# An antibody Fv against a bacterial carrier domain

The starting design was an antibody Fv modelled against a largely helical face of a bacterial carrier domain-containing protein, with loops from both chains gathered around a hydrophobic patch.

Target: MPIDEIKEKLKDFMVQFISNINISDDESIFTSGLVNSLFAMQLVLFMEKEFQFKVEDNDLHIDNFKTLNAMSGFVERKLG

Starting design: VH: EVQLQESGPGLVKPSQSLSLTCTVTGYTITENDLLNWLRQLPGNKLEWMGYILGDRIRKYNPSLKRRISITRDTSKNQFFLQLNSVTTEDTATYYCARVPLESPEGIDYWGQGTSVTVSS VL: DIQMTQTTSSLSASLGDRVTISCRASQDIDGELNWYQQKPDGTVKLLIYYASNLHSGVPSRFSGSGSGTDYSLTISNLDQDDIATYFCQQFDLDYSTFGGGTKLEIK

The two are predicted to dock like this:
């Protein structure tokens, strides 16, 4: 799956919780005040379902989820 | 009204396994529930033990990681704690708890707590 | 490895008083801090989430504030029902840590 398609699916999910999703792909979604760690857990559930891979215990750390680039890179690595 | 209730043995011998059940009533557990186990050690010390999210995503306190397992059974509306190789340092009041991720706040649903003593 | 410190372990106040309970994190936790009330019978309730948001059904005389490493719970117009131990909690994706608790007594 192309990285741009991964990013679009992630943005479509996040728009349900964020009224303005015009943050840059490298901007932290946590430090911008848009989301928190519990929201990251919702992202993990969405990723497993949408992209059909298994999240492992060692995958659950903030660096995988704090930016759109981090999230999409994580998904791409799990799919490869 | 949502209720969580812990059940299991109140006394466990050292080196054995502690098994607790959390039964949920008034609400049906979904994949969007973050289901936690916590304990209160002597001296009012609250310790987060771990969570299960969905059917299989688990995170455990590193101090317990080799000994702890959290599972769930949605057909019974229950989730479970297993703590292996217990010592007297595992004597505590154990709580099950829930965070609904659809409206994520803190841990807004706590069980009543169940006292477990590890003793010969 | 975040440590949560509540330096006041016990606090005594009068009915109608205003009290402030402090909680300090060993590093910046970006407002990911919750406050809980544990009654003497052991029951635990969420009061404040994300530093300052009041949980549904909690009286408005409870409020939370703070940022970075320093956080506070304020209880105004103390009531007999407020006799409890109050805990702060840091929570993130990796794990969670509680403060040592502050026991509130009414004299």
């Amino acid at each position: 799956m192309p990285i741009d398609e991964i990013k679009e699916k992630l943005k479509d999910f996040m728009v349900q919780f964020i009224s303005n999703i015009n943050i840059s792909d490298d901007e932290s979604i946590f430090t911008s005040g848009l989301v928190n760690s519990l929201f990251a857990m919702q992202l993990v559930l969405f990723m497993e379902k949408e992209f059909q891979f298994k999240v492992e215990d060692n995958d659950l750390h903030i660096d995988n989820f704090k930016t759109l680039n981090a999230m999409s890179g994580f998904v791409e690595r799990k799919l490869g | 009204e949502v209720q969580l209730q812990e059940s299991g043995p109140g006394l466990v011998k050292p080196s054995q396994s502690l098994s607790l059940t959390c039964t949920v009533t008034g609400y049906t557990i979904t994949e969007n529930d973050l289901l936690n186990w916590l304990r209160q050690l002597p001296g009012n010390k609250l310790e987060w033990m771990g969570y299960i999210l969905g059917d299989r995503i688990r995170k455990y306190n590193p101090s317990l990681k080799r000994r702890i397992s959290i599972t769930r059974d949605t057909s019974k509306n229950q989730f479970f704690l297993q703590l292996n190789s217990v010592t007297t340092e595992d004597t505590a009041t154990y709580y099950c708890a829930r965070v609904p991720l659809e409206s994520p706040e803190g841990i807004d649903y706590w069980g009543q707590g169940t006292s477990v003593t590890v003793s010969s | 490895d975040i440590q949560m410190t509540q330096t006041t372990s016990s606090l005594s106040a009068s009915l109608g008083d205003r009290v402030t309970i402090s909680c300090r994190a060993s590093q910046d936790i970006d407002g990911e801090l919750n406050w809980y009330q544990q009654k003497p019978d052991g029951t635990v309730k969420l009061l404040i989430y994300y530093a300052s948001n009041l949980h549904s059904g909690v009286p408005s005389r409870f409020s939370g504030s703070g940022s970075g490493t320093d956080y506070s719970l304020t209880i105004s117009n103390l009531d007999q029902d407020d006799i409890a131990t109050y805990f702060c909690q840091q929570f993130d994706l990796d794990y969670s840590t509680f403060g040592g608790g502050t026991k509130l007594e009414i004299k």

Binder residues are marked HC (heavy chain) or LC (light chain), and unmarked residues are the target's. Numbering is sequential along each chain, with no antibody scheme applied. All structures and binding effects here come from computation rather than measurement.

Target Met41 sat in the middle, surrounded by HC Leu34, HC Tyr51, HC Leu53, HC Leu101, LC Phe91 and LC Leu93, while CDR-H3 covered the nearby Leu38. On one flank, LC Tyr50 and LC Glu32 hydrogen-bonded to Asn36 and Ser37, respectively. On the other, HC Arg56 formed a salt bridge with Glu48, as did HC Lys65 with Asp57. Each new design was built on the best one so far, the incumbent, and compared with it.

## CDR-L3 and the patch beside Met41

As a variant of the starting design, LC Leu93Ile was predicted to be a stronger binder, and it became the incumbent. The leucine had rested against Met41, Leu60, His61 and Phe65. Isoleucine kept these partners and added Ala40 and Ile62, suggesting that branching nearer the backbone fitted this patch better. The gain came although HC Leu101 drew away from Leu38 and LC Phe91 from Met41.

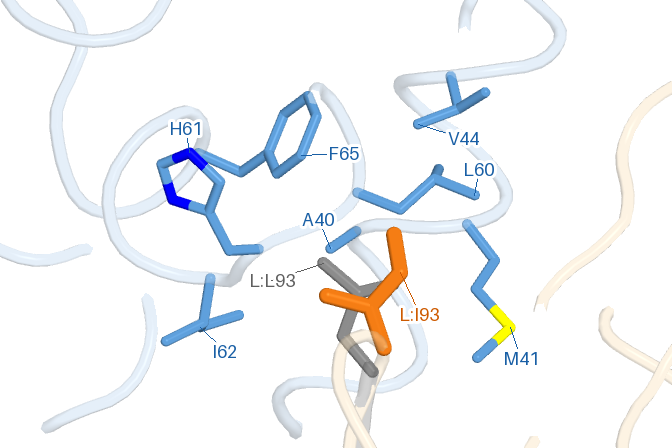
LC Leu93Ile is shown with the old side chain in gray, the new one in orange, and target residues including Ala40, Met41, Ile62 and Phe65 in blue. The close-ups each come from a single predicted structure, whose polar contacts are dashed; the text goes by what most predictions agree on, which may be fewer bonds.

In the LC Ile93Tyr design, the modelled interaction was weakened, so isoleucine stayed. Tyrosine reached Ser37 and hydrogen-bonded to the Ile62 backbone, but gave up His61 and Phe65. Among other shifts, HC Leu34 lost its contact with Met41. The large, polar-tipped ring probably suited this site less well than a compact aliphatic group.

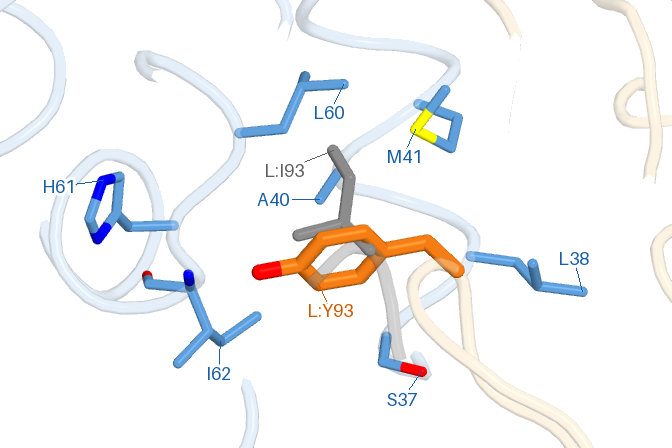
LC Ile93Tyr is shown among target Ser37, Ala40, Met41, Leu60, His61 and Ile62.

## Around Leu45 and Ser37

With HC Asn32Leu, predicted recognition of the target was poorer than in the incumbent, and the substitution was dropped. This CDR-H1 asparagine had only grazed Leu45, and leucine merely brushed Gln42 and Leu45. Elsewhere, HC Lys59 lost a salt bridge to Asp57, while HC Arg56 gained a hydrogen bond to the Val55 backbone. The added hydrophobic surface apparently found little to bury itself against.

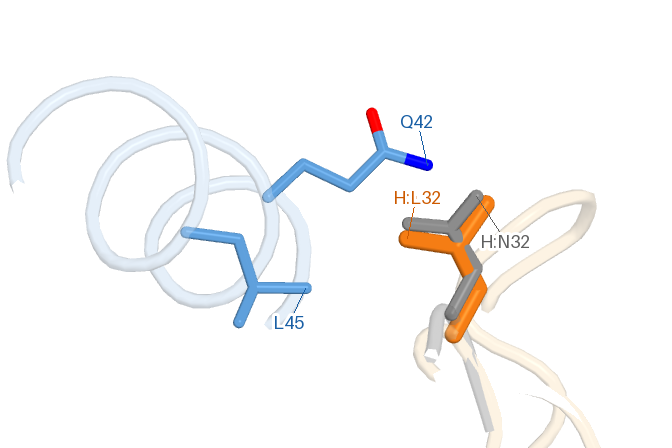
HC Asn32Leu is shown beside target Gln42 and Leu45.

Relative to the incumbent, HC Leu53Asn/LC Glu32Lys was expected to bind far worse, and neither substitution was kept. The complex could not be modelled reliably, so only the old contacts offered clues. The CDR-H2 leucine had covered Met41 and Leu45, and the CDR-L1 glutamate had hydrogen-bonded to the side chain and backbone of Ser37. Asparagine is a poor partner for hydrophobic groups, and charged lysine cannot accept hydrogen bonds as glutamate does, so either or both could have been responsible.

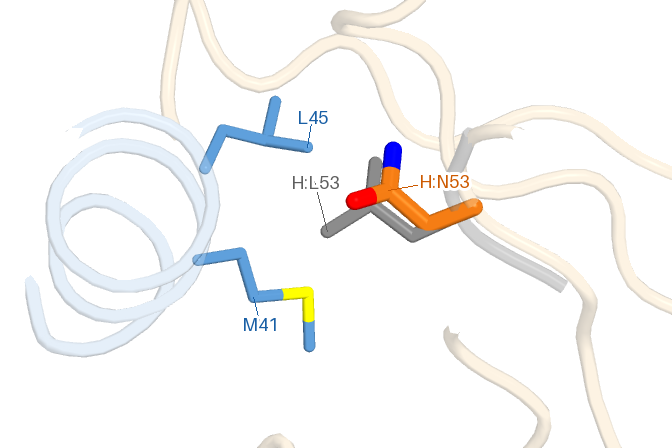
HC Leu53Asn is superimposed on the earlier design's pose, next to target Met41 and Leu45.

## CDR-L3, CDR-H3 and the Leu38 helix

LC Asp92Ser was computed to be about as effective a binder as the incumbent and was not adopted. The CDR-L3 aspartate had lain at the fringe of Ser37, Leu38 and Met41, and serine was similarly peripheral. HC Val99 and HC Leu101 settled onto Leu38, and LC Phe91 onto Met41, without evident benefit.

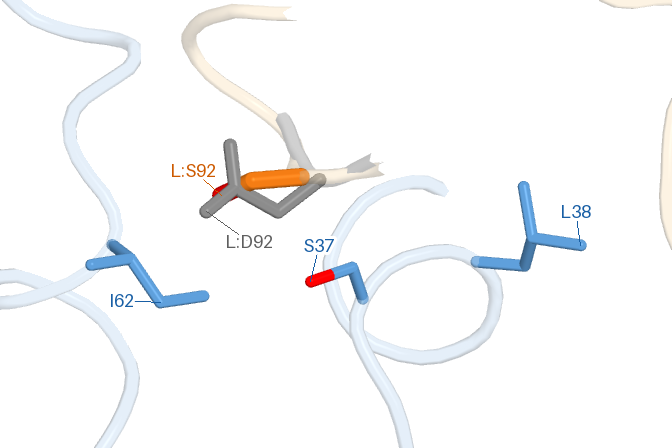
LC Asp92Ser is shown with target Ser37, Leu38 and Ile62.

In the HC Leu101Tyr design, the predicted interaction was preserved, leaving the incumbent in place. This CDR-H3 position kept its contact with Gln42, including a hydrogen bond from its own backbone, while the ring exchanged Met41 for Leu45. Trading one hydrophobic partner for another may have come out roughly even.

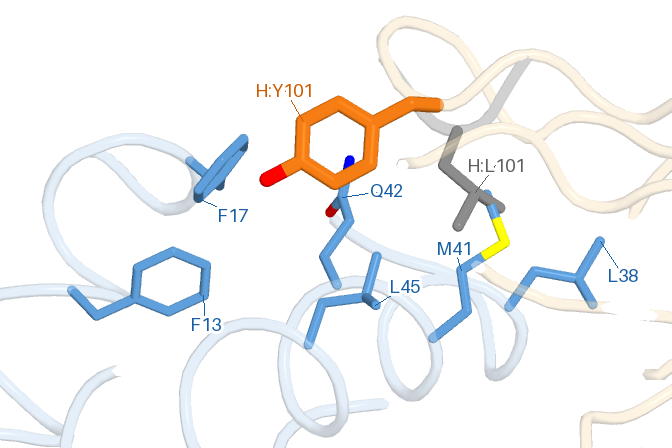
HC Leu101Tyr is shown with target Phe13, Phe17, Leu38, Met41, Gln42 and Leu45.

With HC Val99Phe/LC Asp30Leu, computed recognition was far poorer than in the incumbent, and the pair was discarded. The CDR-H3 valine had only skimmed Leu38, as the CDR-L1 aspartate had Thr31. No trustworthy placement emerged for the new design. Phenylalanine may have crowded the base of CDR-H3, or leucine may have disturbed a polar edge, but the two effects could not be separated.

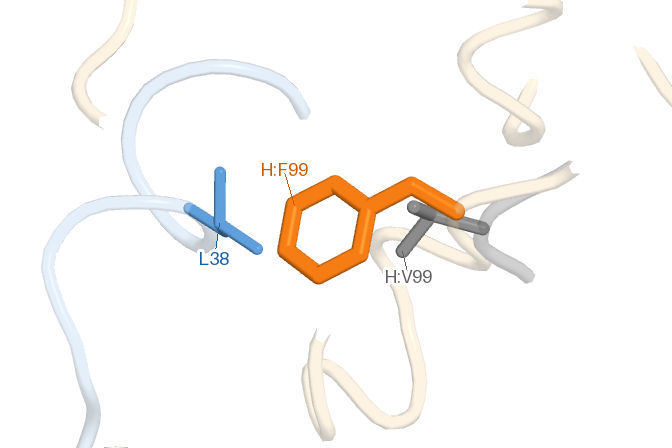
HC Val99Phe is superimposed on the earlier design's pose, next to target Leu38.

Relative to the incumbent, LC Asp92Tyr was predicted to bind about the same, so aspartate remained. Of the aspartate's glancing contacts, the ring retained only Ser37, and contacts elsewhere shifted in both directions. With acidic, small and aromatic side chains faring alike, this position seemed to contribute little.

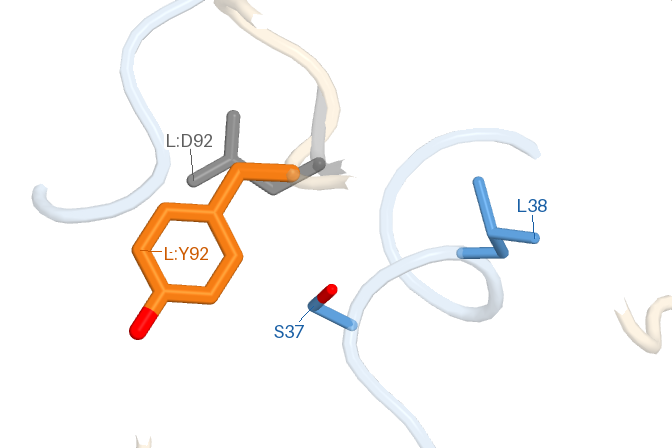
LC Asp92Tyr is shown near target Ser37 and Leu38.

HC Leu101Ile was modelled as an equally effective binder and was not carried forward. Isoleucine lay against Met41 and Gln42 just as leucine had, and the backbone hydrogen bond to Gln42 persisted. That bond needs no particular side chain, which may explain why both isoleucine and tyrosine were tolerated.

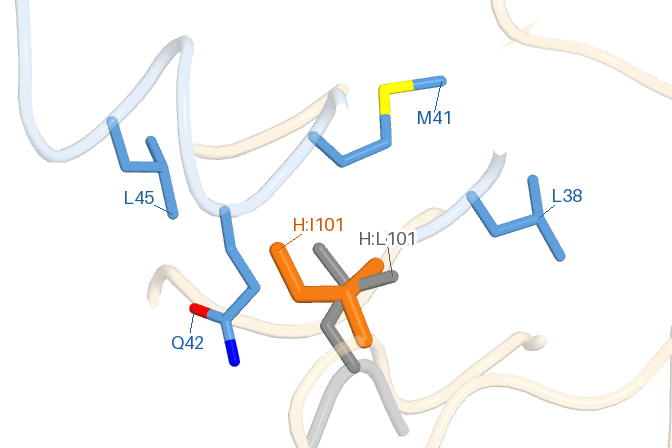
HC Leu101Ile is shown with target Leu38, Met41, Gln42 and Leu45.

In the HC Pro104Gln design, the predicted interaction was strengthened, making it the new incumbent. This CDR-H3 proline had leaned on Leu38 and hydrogen-bonded through its backbone to Asn36. Glutamine kept that bond and used its side-chain amide to reach the Asn36 backbone and Gln42. It left Leu38, but HC Val99 and HC Leu101 closed in there, and HC Leu53 picked up Val44. The gain plausibly came from the new polar links, the tighter packing around them, or both.

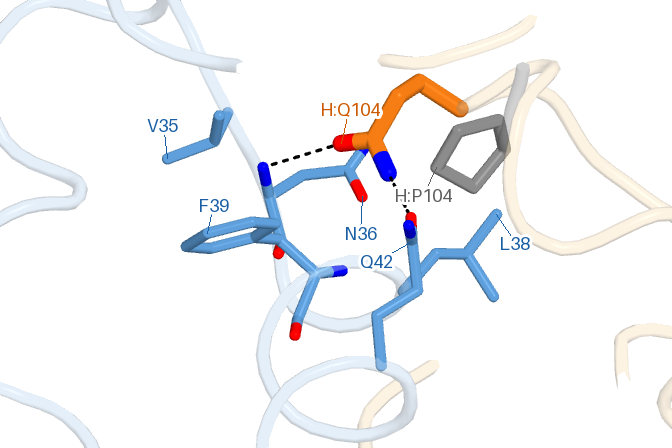
HC Pro104Gln is shown with target Val35, Asn36, Leu38, Phe39 and Gln42.

## The rim near His61 and Lys49

With LC Asp94Glu, predicted recognition was about equal to that of the incumbent, which stayed. Both acids lay against His61 from CDR-L3, and the longer glutamate also hydrogen-bonded to His61 and the Ile62 backbone. HC Leu53 meanwhile lost Val44. Hydrogen bonds at an edge compete with water, so these may have been worth little.

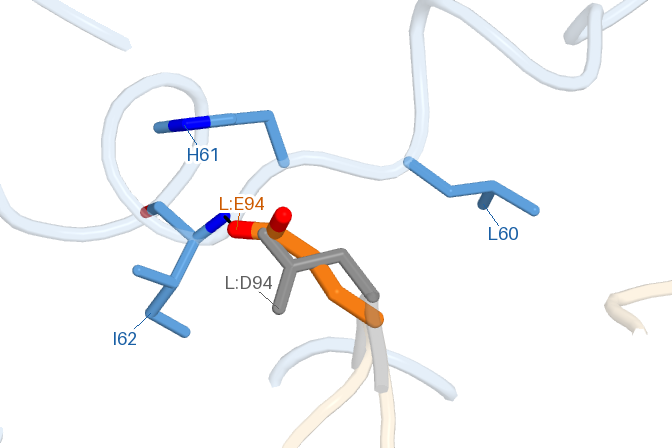
LC Asp94Glu is shown beside target Leu60, His61 and Ile62.

Relative to the incumbent, HC Glu31Asp was expected to bind much the same and was set aside. The shorter CDR-H1 side chain lost the glutamate's salt bridge to Lys49 and only brushed Leu45, and HC Leu53 again slipped off Val44. Neither lost contact appeared essential.

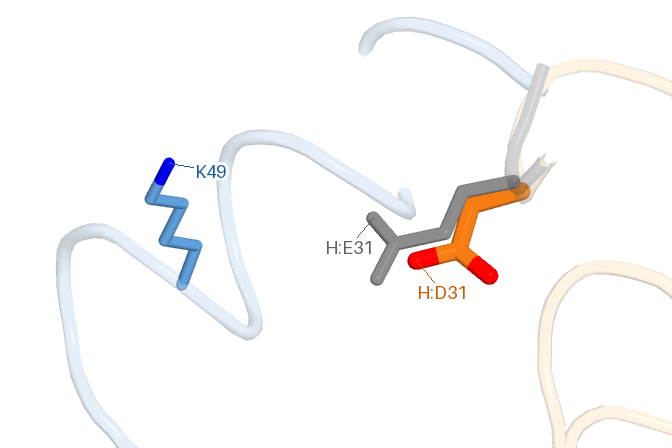
HC Glu31Asp is shown with target Lys49.

As a variant of the incumbent, HC Arg58Thr/LC Asp94Glu was predicted to be a stronger binder, and both substitutions were carried forward. In CDR-H2, threonine stayed at the margin of Asp57 and Leu60, as arginine had. LC Glu94 simply rested on His61, this time without the extra hydrogen bonds. Since LC Asp94Glu alone had made no clear difference, the threonine seemed to matter, by itself or in combination. The contacts did not show why.

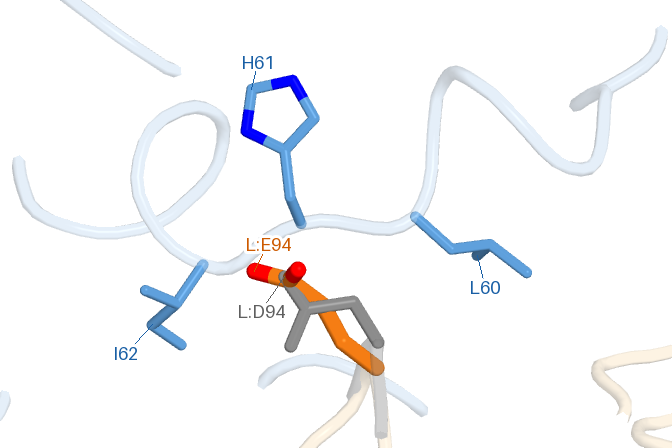
LC Asp94Glu from the paired design is shown with target Leu60, His61 and Ile62.

## The flanks at Glu48, Asn36 and Leu45

In the HC Arg56Gln design, the computed interaction was preserved, and arginine was retained. The CDR-H2 arginine had paired with Glu48 but also lay against the like-charged Lys54. Glutamine gave up the salt bridge and hydrogen-bonded to Lys54 instead, so lost attraction and relieved repulsion may have cancelled.

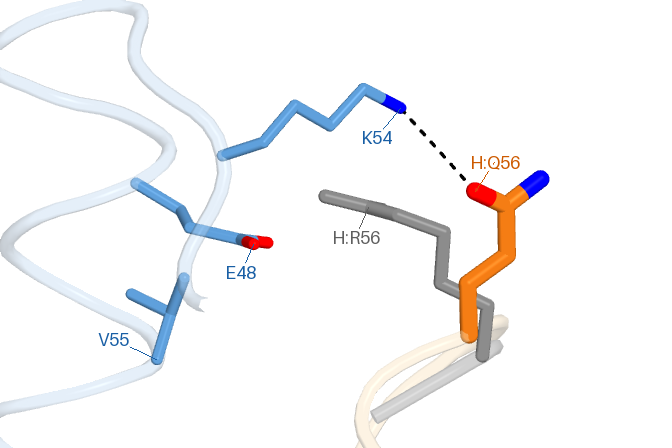
HC Arg56Gln is shown with target Glu48, Lys54 and Val55.

With LC Tyr50Asp, modelled recognition matched that of the incumbent, so tyrosine stayed. The CDR-L2 ring had rested on Asn36, and aspartate held that contact while adding a hydrogen bond. An aromatic ring did not seem necessary against this polar residue.

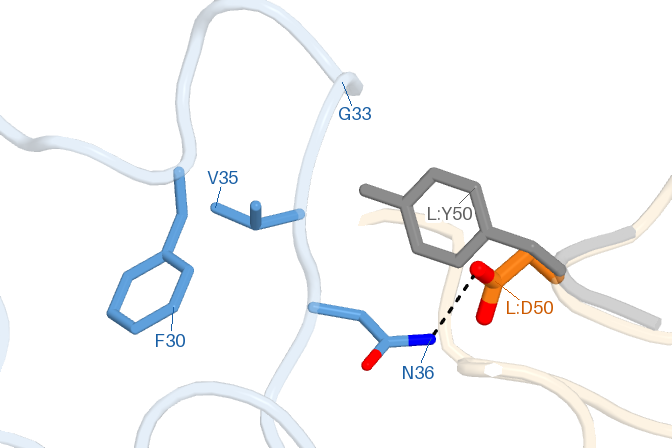
LC Tyr50Asp is shown with target Phe30, Gly33, Val35 and Asn36.

Relative to the incumbent, HC Glu31Met was predicted to bind about the same and was not kept. In this incumbent the glutamate only grazed Leu45, and methionine did likewise, again suggesting a permissive position. HC Gln104 lost its hydrogen bond to Gln42 at no clear cost, so that bond alone probably did not explain the glutamine's benefit.

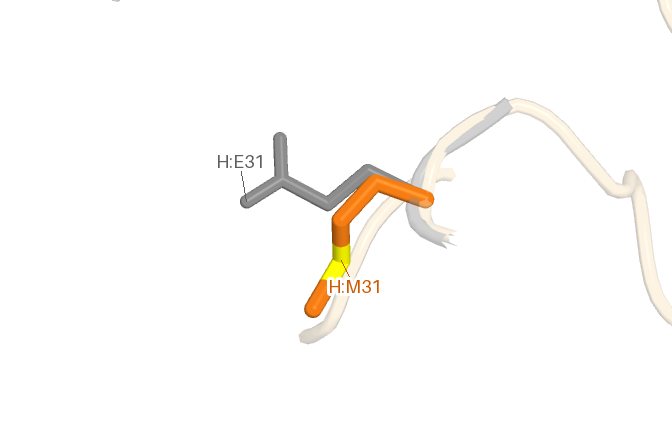
HC Glu31Met is shown with no target residue near enough to draw.

## The whole interface

The best design combined LC Leu93Ile, HC Pro104Gln and HC Arg58Thr/LC Asp94Glu. It was predicted to bind far better than the start, with a confidently modelled interface.

Final design: VH: EVQLQESGPGLVKPSQSLSLTCTVTGYTITENDLLNWLRQLPGNKLEWMGYILGDRITKYNPSLKRRISITRDTSKNQFFLQLNSVTTEDTATYYCARVPLESQEGIDYWGQGTSVTVSS VL: DIQMTQTTSSLSASLGDRVTISCRASQDIDGELNWYQQKPDGTVKLLIYYASNLHSGVPSRFSGSGSGTDYSLTISNLDQDDIATYFCQQFDIEYSTFGGGTKLEIK

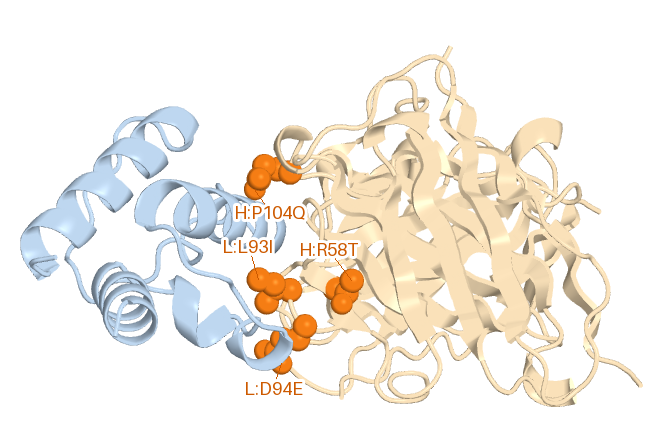
The final complex is shown with the target in pale blue, the binder in pale orange, and side chains that differ from the start as orange spheres.

The predictions favored a closely fitted hydrophobic center over Leu38, Met41 and Leu45, supplied by HC Leu34, HC Tyr51, HC Leu53, HC Val99, LC Phe91 and an aliphatic or aromatic residue at HC 101. Shape mattered at LC 93, where isoleucine spanned the patch from Ala40 to Phe65 better than leucine or tyrosine. Around the center, the preferred design offered polar partners: HC Gln104 for Asn36 and Gln42, LC Glu32 for Ser37, and HC Lys59 and HC Lys65 for Asp57, although those lysines were never varied. HC Thr58 was favored alongside LC Glu94, while HC 31, HC 56, LC 50 and LC 92 tolerated the replacements tried.

The predictions argued against tyrosine at LC 93 and leucine at HC 32. They argued most strongly against making HC 53 polar while reversing the charge at LC 32, and against enlarging HC 99 while making LC 30 hydrophobic, though neither penalty could be assigned to a single position.